Scientist: What is the starting design, and how does it sit? The target is a PqqD family chaperone from lasso peptide biosynthesis: MSHTFALMPHVSLAETDDGAVLLHERTGRYWQLNATGLSVLRRLTGGDTPEQAASALASQHALPETRARDDVAALLASLRSADLLRESR

The binder is an antibody Fv: VH: QVQLVQSGAEVKKPGSSVKVSCKASGYTFTSFFISWVRQAPGQGLEYLGYIFPKRGVANYNDKFKGRVTITADKSTSTAYMELSSLRSEDTAVYYCARANPYSFRYSLDVWGQGTMVTVSS VL: DVVMTQSPLSLPVTLGQPASISCRSSQSLDKLFGYTYLYWFQQRPGQSPRRLIYKVSNRDSGVPDRFSGSGSGTDFTLKISRVEAEDVGVYYCMQELNDRPTFGQGTKLEIK

The predicted pose of the binder on its target:
């Protein structure tokens, strides 16, 4: 079984024309993602490992693999520290 | 037509509280955040915080945390901002504005007319 | 908090001449996974603020095309190609990272 990621139960995601919004429903705080951020989030919650999501990001945006890996790791760290996302098994 | 109409001017003594209302019309009140911003005489704009009426949750600028309370009444489509322990430095015009994190085109796009709050002895 | 610094703070302009207002942020507003949430507001004398521009360069409906916004990173600019008498007022930039907006100090535009 690979690791997967899941939104926390108190988090709602709404797709928008501009990407997506994550709302922390207990605090009222929100985070906005562009289409690229939403795509990465969808991959992670859909079963991609961070490495797989980074490879897709690198391919789509012509980024070095190491840069894309760092960017995905930073997004994950940000979302987890904001109590929006968890690693599930 | 989208409107935010605020309560009238207030004169308050130091140490008291003020509660300003912001009545919304012309849109679905629970679908938008309401933000509060103030402007001291001759000064710039300062953000206070916001509320999401659908959830009833508010979030505040840390500078005002503990003195500011933002609430909403869905049945009257009205948001409120209460500032306690007033000081002369709180003398300002207080504005409400709607925000929509789901569509950037509608964030801080409509403002109330402002409410002057004067704090003096 | 992200600090927004405007320049100049006072901007006397001759009617019909261009005007340029600078806004600098204390950290980059560019985000790979987000948009650049940089806004410009106009406050005419005695009025509430009015949004002119959102997301750096998108004019609101009803804003004349003589207004334009540009910039990236930490440096942003509002330009008025030909100043008209109705443009008198105070102009504010604002950023909105992490749902924590902060405003610049304001630039007072006046006709000399």
């Amino acid at each position: 079984m690979s690791h997967t990621f899941a939104l926390m139960p108190h988090v709602s995601l709404a797709e928008t024309d501009d990407g997506a919004v994550l709302l922390h429903e207990r605090t009222g705080r929100y985070w906005q993602l562009n289409a690229t951020g939403l795509s990465v989030l969808r991959r992670l919650t859909g079963g991609d490992t961070p490495e797989q999501a980074a490879s897709a990001l690198a391919s789509q945006h012509a980024l070095p693999e190491t840069r894309a890996r760092d960017d995905v790791a930073a997004l994950l760290a940000s979302l987890r520290s904001a109590d929006l996302l968890r690693e599930s098994r | 037509q989208v409107q935010l109409v605020q309560s009238g001017a207030e004169v308050k003594k130091p140490g008291s509280s003020v509660k300003v209302s912001c009545k919304a019309s012309g849109y679905t009140f629970t679908s938008f955040f309401i933000s509060w911003v103030r402007q001291a005489p001759g000064q710039g704009l300062e953000y206070l915080g916001y509320i999401f009426p659908k959830r009833g949750v508010a979030n505040y600028n840390d500078k005002f945390k503990g003195r500011v309370t933002i609430t909403a009444d869905k049945s009257t489509s009205t948001a409120y901002m209460e500032l306690s322990s007033l000081r002369s430095e709180d003398t300002a015009v207080y504005y409400c504005a709607r925000a929509n994190p789901y569509s950037f085109r509608y964030s801080l796009d409509v403002w109330g007319q402002g409410t002057m709050v004067t704090v003096s002895s | 908090d992200v600090v927004m610094t405007q320049s100049p703070l006072s901007l006397p302009v001759t009617l019909g001449q261009p005007a340029s207002i600078s806004c600098r942020s204390s950290q980059s507003l560019d985000k790979l996974f987000g948009y650049t949430y940089l806004y410009w507001f106009q406050q005419r004398p005695g009025q509430s603020p009015r949004r002119l521009i959102y997301k750096v360069s998108n004019r609101d409906s009803g804003v004349p095309d003589r207004f334009s916004g540009s910039g990236s990173g930490t440096d942003f600019t509002l330009k008025i190609s030909r100043v008209e008498a109705e443009d008198v007022g105070v102009y504010y930039c604002m950023q909105e990272l992490n749902d924590r907006p902060t405003f610049g100090q304001g630039t007072k535009l006046e006709i000399k």

Colleague: The structures and binding outcomes here all come from computational prediction, not measurement. H: and L: mark the binder's heavy and light chains, target residues have no prefix, and numbering is sequential along each chain.

CDR-H2 lies across L23, E25, T27 and G28, while H:Y102 in CDR-H3 covers A14, T16 and V21. CDR-L3 meets R29 and Y30. In CDR-L1, L:F33 pairs its backbone with that of N34 and rests among the helical residues T36, G37, V40, L57, D71 and L75.

Scientist: What does L:Y35N do in CDR-L1?

Colleague: This mutant is predicted to bind better and becomes the parent sequence. Asparagine gives up tyrosine's packing against D18, but still hydrogen-bonds to the D18 backbone and touches N34. Its own backbone gains a bond to Q32, while H:P101 loses its Y30 and Q32 contacts. The benefit may come from how CDR-L1 settles against Q32.

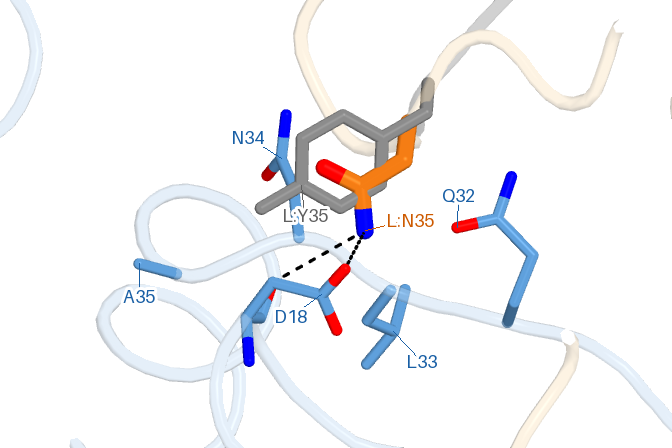
L:Y35N near D18, Q32 and N34, with the old side chain gray, the new one orange and target residues blue. Each close-up shows one of several predicted models, with close polar atoms joined by dashes; only those that persist from model to model count as bonds in the text.

Scientist: What about L:G34V together with L:P101R?

Colleague: The pair is superior by the score, and both changes carry forward. Valine only grazes Q32 and N34, without glycine's backbone bond to N34. In CDR-L3, arginine reaches Y30 with a hydrogen bond where proline had no lasting contact. The L:N98 backbone and H:P101 also engage Y30. That closer hold is a plausible cause, though neither change is isolated.

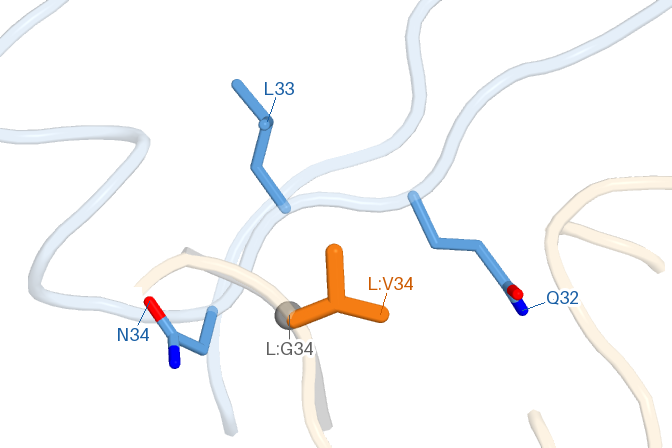
L:G34V beside Q32, L33 and N34.

Scientist: How does H:R55Y fare in CDR-H2?

Colleague: It is predicted to bind about as well, so the parent sequence stays. Arginine's salt bridge to E25 gives way to a hydrogen bond, and the tyrosine ring lies against L23 and E25. The added packing seems to offset the lost charge pairing.

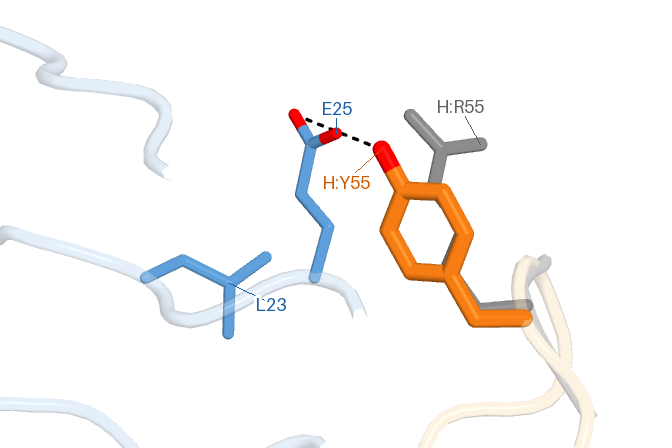
H:R55Y beside L23 and E25.

Scientist: And H:V57I, in the same loop?

Colleague: The mutant is level by the score and is not kept. Isoleucine retains valine's contacts with T27 and G28 and extends to E25. Elsewhere, H:P101 regains its bond to Q32, but the bonds from L:N35 to D18 and L:N98 to Y30 disappear.

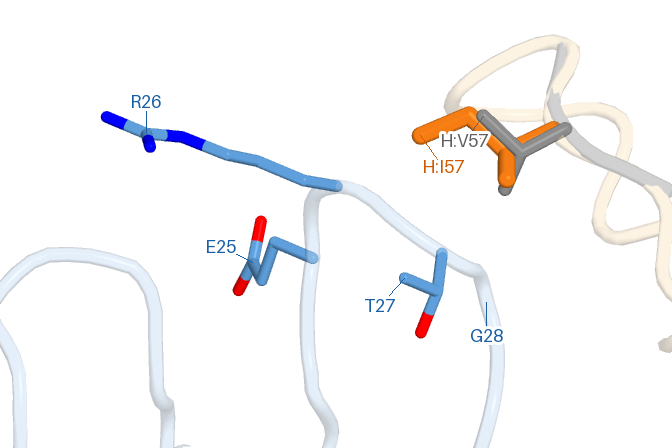
H:V57I alongside E25, R26, T27 and G28.

Scientist: What happens with L:F33N?

Colleague: It is predicted to bind more weakly and is dropped. The backbone pairing with N34 survives, but asparagine touches only G37 and L75, giving up T36, L57 and D71. A small polar side chain probably covers this largely nonpolar pocket poorly, and new backbone bonds from L:V34 and L:N35 do not compensate.

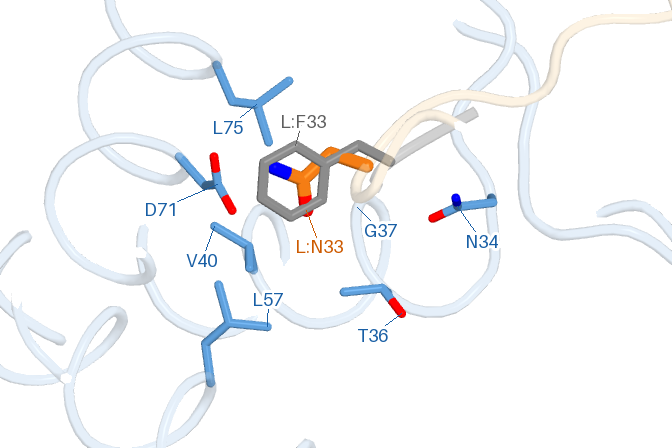
L:F33N among N34, T36, G37, L57, D71 and L75.

Scientist: Suppose H:Y102L and H:F104Y in CDR-H3 are combined with L:F33Y?

Colleague: That mutant is far inferior by the score, so the parent sequence stands. H:L102 holds V21 but loses A14, and H:Y104 merely brushes D17 and D18, where phenylalanine rested against D18. L:Y33 keeps its backbone bond yet loses T36, L57 and D71. The pocket may lack room for the hydroxyl, although the heavy-chain changes could share the blame.

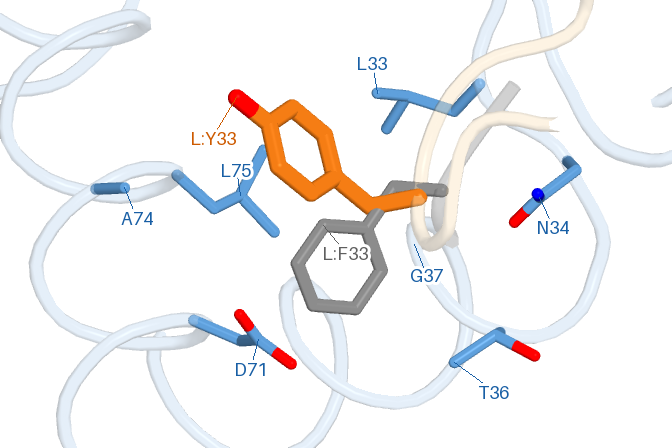
L:F33Y near N34, T36, G37, D71 and L75.

Scientist: How about H:R55Y, H:F104P and L:F33L together?

Colleague: This combination is predicted to bind more tightly and becomes the parent sequence. Leucine preserves phenylalanine's contacts with T36, G37, L57, D71 and L75, along with the N34 bond, so the pocket does not require a ring. Neighboring L:L32 now reaches L57. H:Y55 again trades the salt bridge for packing and a hydrogen bond, while H:P104 largely withdraws from D18. Since H:R55Y alone is neutral, the gain presumably involves the other changes or their combination.

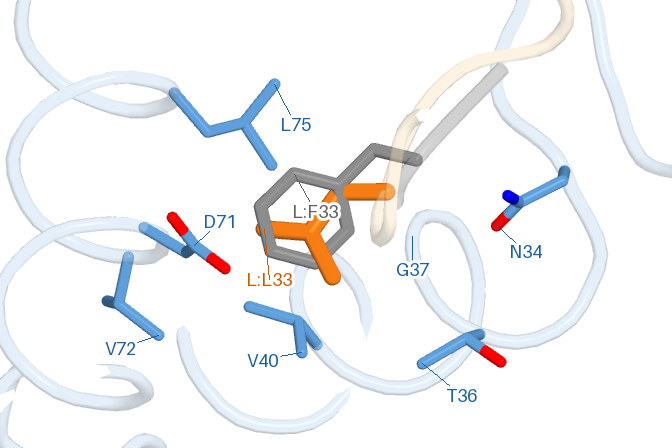
L:F33L among N34, T36, G37, V40, D71 and L75.

Scientist: What comes of H:F52L with L:Y37F?

Colleague: Predicted binding is essentially unchanged, and neither is retained. H:L52 still meets L23 and adds G28, though H:Y55 slips off L23. L:F37 stays against D18 and Q32 but has no hydroxyl to bond with D18. That bond appears dispensable in this pairing.

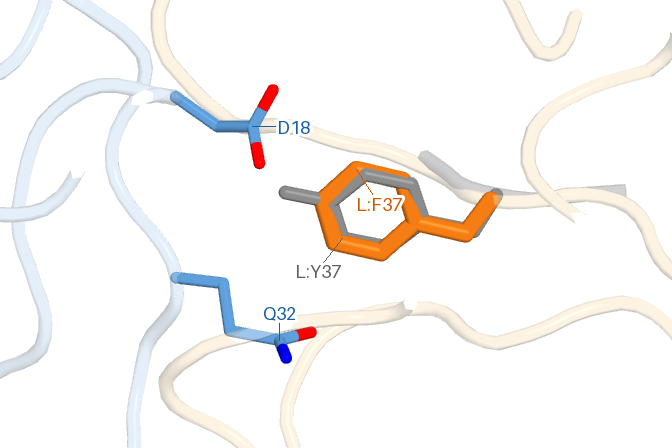
L:Y37F beside D18 and Q32.

Scientist: And H:Y55W with L:L33Y?

Colleague: The mutant is predicted to bind far worse and is discarded. Tryptophan touches E25 but loses the hydrogen bond to it and the contact with L23. L:Y33 keeps N34, D71 and L75 while losing T36, G37 and L57. Tyrosine here again accompanies a large drop, which suggests a poor fit, although it never appears as a lone change.

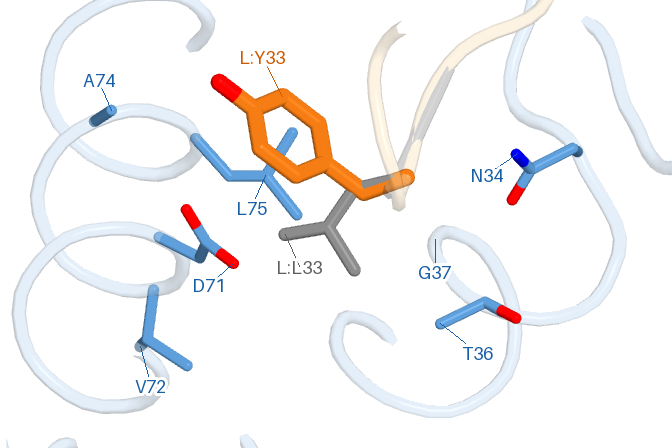
L:L33Y near N34, T36, G37, D71 and L75.

Scientist: What does L:V34Y do next door?

Colleague: By the score it is comparable, and valine stays. In the parent sequence, valine by now has a backbone bond to N34. Tyrosine keeps it and adds packing against the target's L33 and L75. The contacts do not explain why this brings no gain.

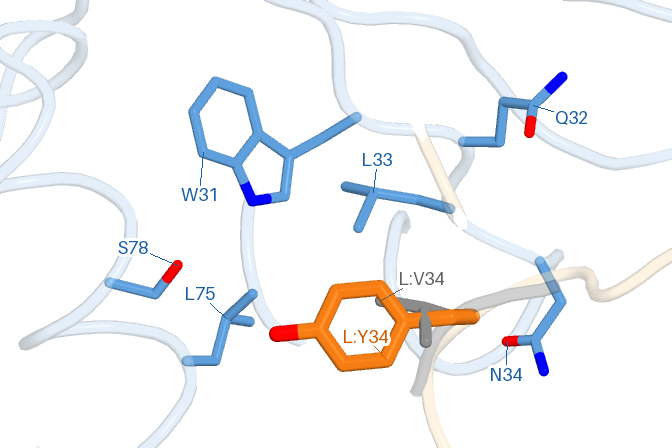
L:V34Y near the target's W31, L33, N34 and L75.

Scientist: What about L:K31R, L:N35D and L:L97F?

Colleague: Together they are inferior by the score, and none is kept. L:R31 skims N34 just as lysine does, and L:F97 in CDR-L3 trades a glancing contact with Q32 for packing on W31. L:D35 loses asparagine's bonds to the backbones of D18, Q32 and L33, and places a negative charge near D18. Repulsion and lost bonds are the likeliest cause, though this mutant cannot separate the changes.

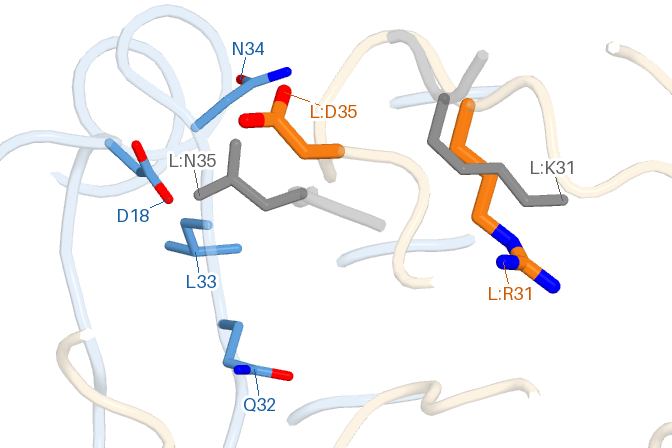
L:N35D and L:K31R near D18, Q32, L33 and N34.

Scientist: How do H:P104A, L:L32D and L:R100K fare?

Colleague: They are predicted to bind about as tightly as the parent sequence, which remains. H:A104 loses proline's faint contact with D18, and L:K100 leaves a positive charge near R29, as arginine does. L:D32 gives up nonpolar contacts with L57 and L63 for a salt bridge to R67, but also sits close to the acidic D71. These effects may cancel.

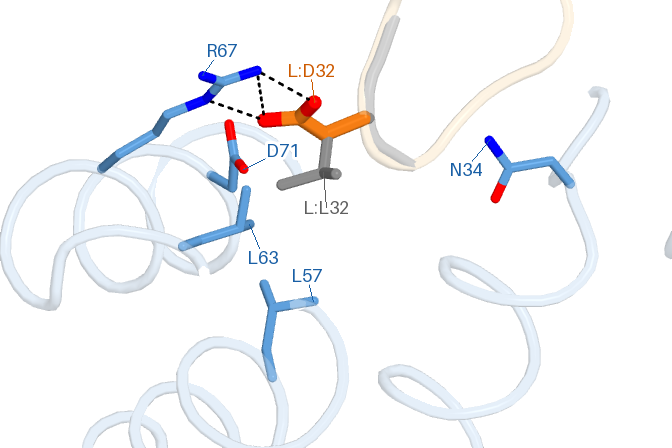
L:L32D among N34, L57, L63, R67 and D71.

Scientist: And L:L32Q by itself?

Colleague: It ties by the score, so leucine stays. Glutamine keeps the backbone bond to N34 and contacts with L63 and D71, losing only L57. Leucine, aspartate and glutamine all make that bond, which may be why this position tolerates such different side chains.

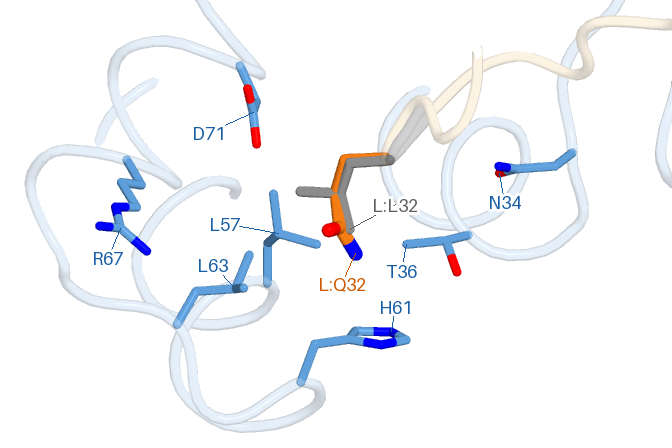
L:L32Q near N34, L57, L63 and D71.

Scientist: What is the effect of H:Y50I with H:P101M?

Colleague: The mutant is predicted to bind neither better nor worse, and is set aside. Isoleucine loses tyrosine's hold on G28 and scarcely reaches Y30, which H:F33 also leaves. However, H:N59 shifts its hydrogen bond from the T27 backbone to that of G28, perhaps compensating. Methionine reproduces proline's packing against Y30 and backbone bond to Q32.

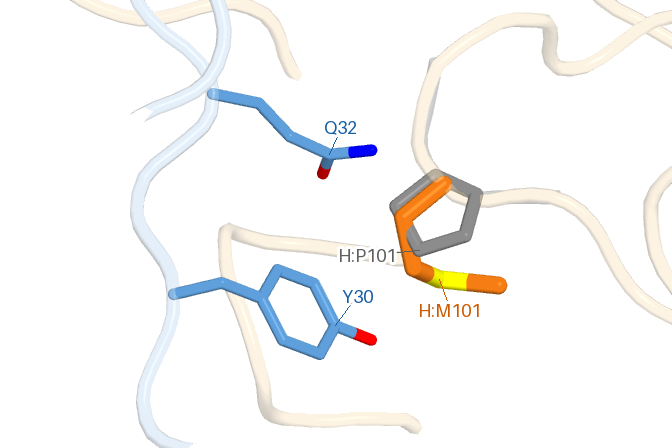
H:P101M beside Y30 and Q32.

Scientist: What about H:Y102W with L:N35Y?

Colleague: Predicted binding is much the same, and the parent sequence is retained. Tryptophan covers T16 and V21 but loses A14. L:Y35 packs along Q32, L33 and N34 while giving up asparagine's bonds to D18 and L33, and D18 also loses its bond to L:Y37 and salt bridge to L:K55. Unlike the starting tyrosine, this one pairs its backbone with Q32, so that pairing may matter more than asparagine itself.

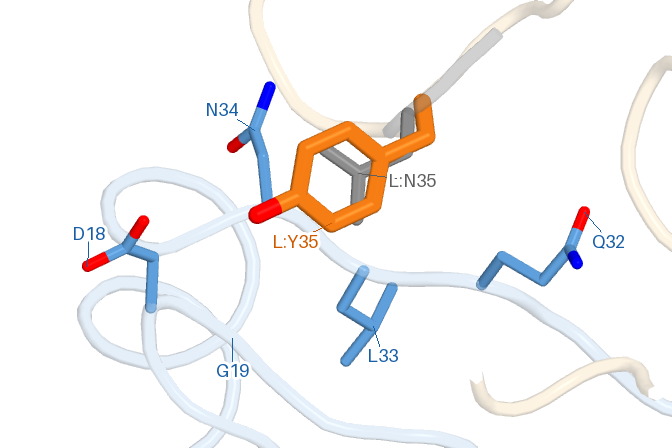
L:N35Y near D18, Q32, L33 and N34.

Scientist: Which design comes out best overall?

Colleague: The one carrying H:R55Y, H:F104P, L:F33L, L:G34V, L:Y35N and L:P101R. It is predicted to bind far better than the start, with a confidently modelled interface: VH: QVQLVQSGAEVKKPGSSVKVSCKASGYTFTSFFISWVRQAPGQGLEYLGYIFPKYGVANYNDKFKGRVTITADKSTSTAYMELSSLRSEDTAVYYCARANPYSPRYSLDVWGQGTMVTVSS VL: DVVMTQSPLSLPVTLGQPASISCRSSQSLDKLLVNTYLYWFQQRPGQSPRRLIYKVSNRDSGVPDRFSGSGSGTDFTLKISRVEAEDVGVYYCMQELNDRRTFGQGTKLEIK

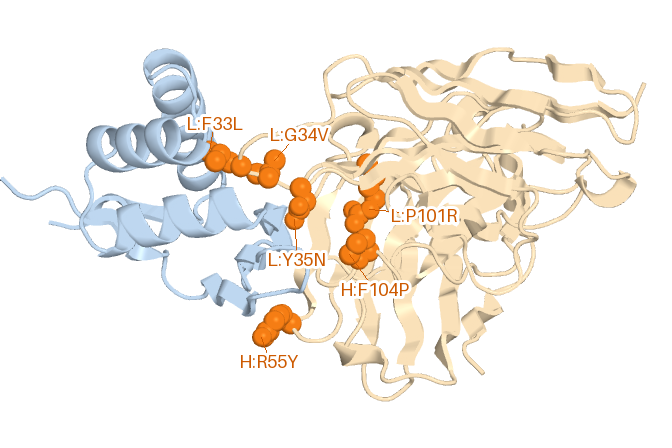
The whole final complex, with the target pale blue, the binder pale orange and side chains that differ from the start as orange spheres.

Scientist: So what does this target want from a binder?

Colleague: The predictions favor a CDR-L1 whose backbone bonds to Q32 and N34, with a nonpolar side chain at L:33 filling the pocket between T36, G37, L57, D71 and L75. Leucine sits there in the best design, and phenylalanine also fits. They favor neutral, hydrogen-bonding asparagine at L:35. The best design also surrounds Y30 with H:F33, H:Y50, H:P101 and a hydrogen bond from L:R101, pairs acidic L:D99 with R29, and lays aromatic rings over V21 and L23, though these contributions are not individually established.

L:32, L:34 and several CDR-H2 positions appear tolerant, and extra contact there does not reliably help. The predictions argue against a small polar residue like asparagine at L:33, probably against tyrosine there too, and probably against a negative charge at L:35 beside D18.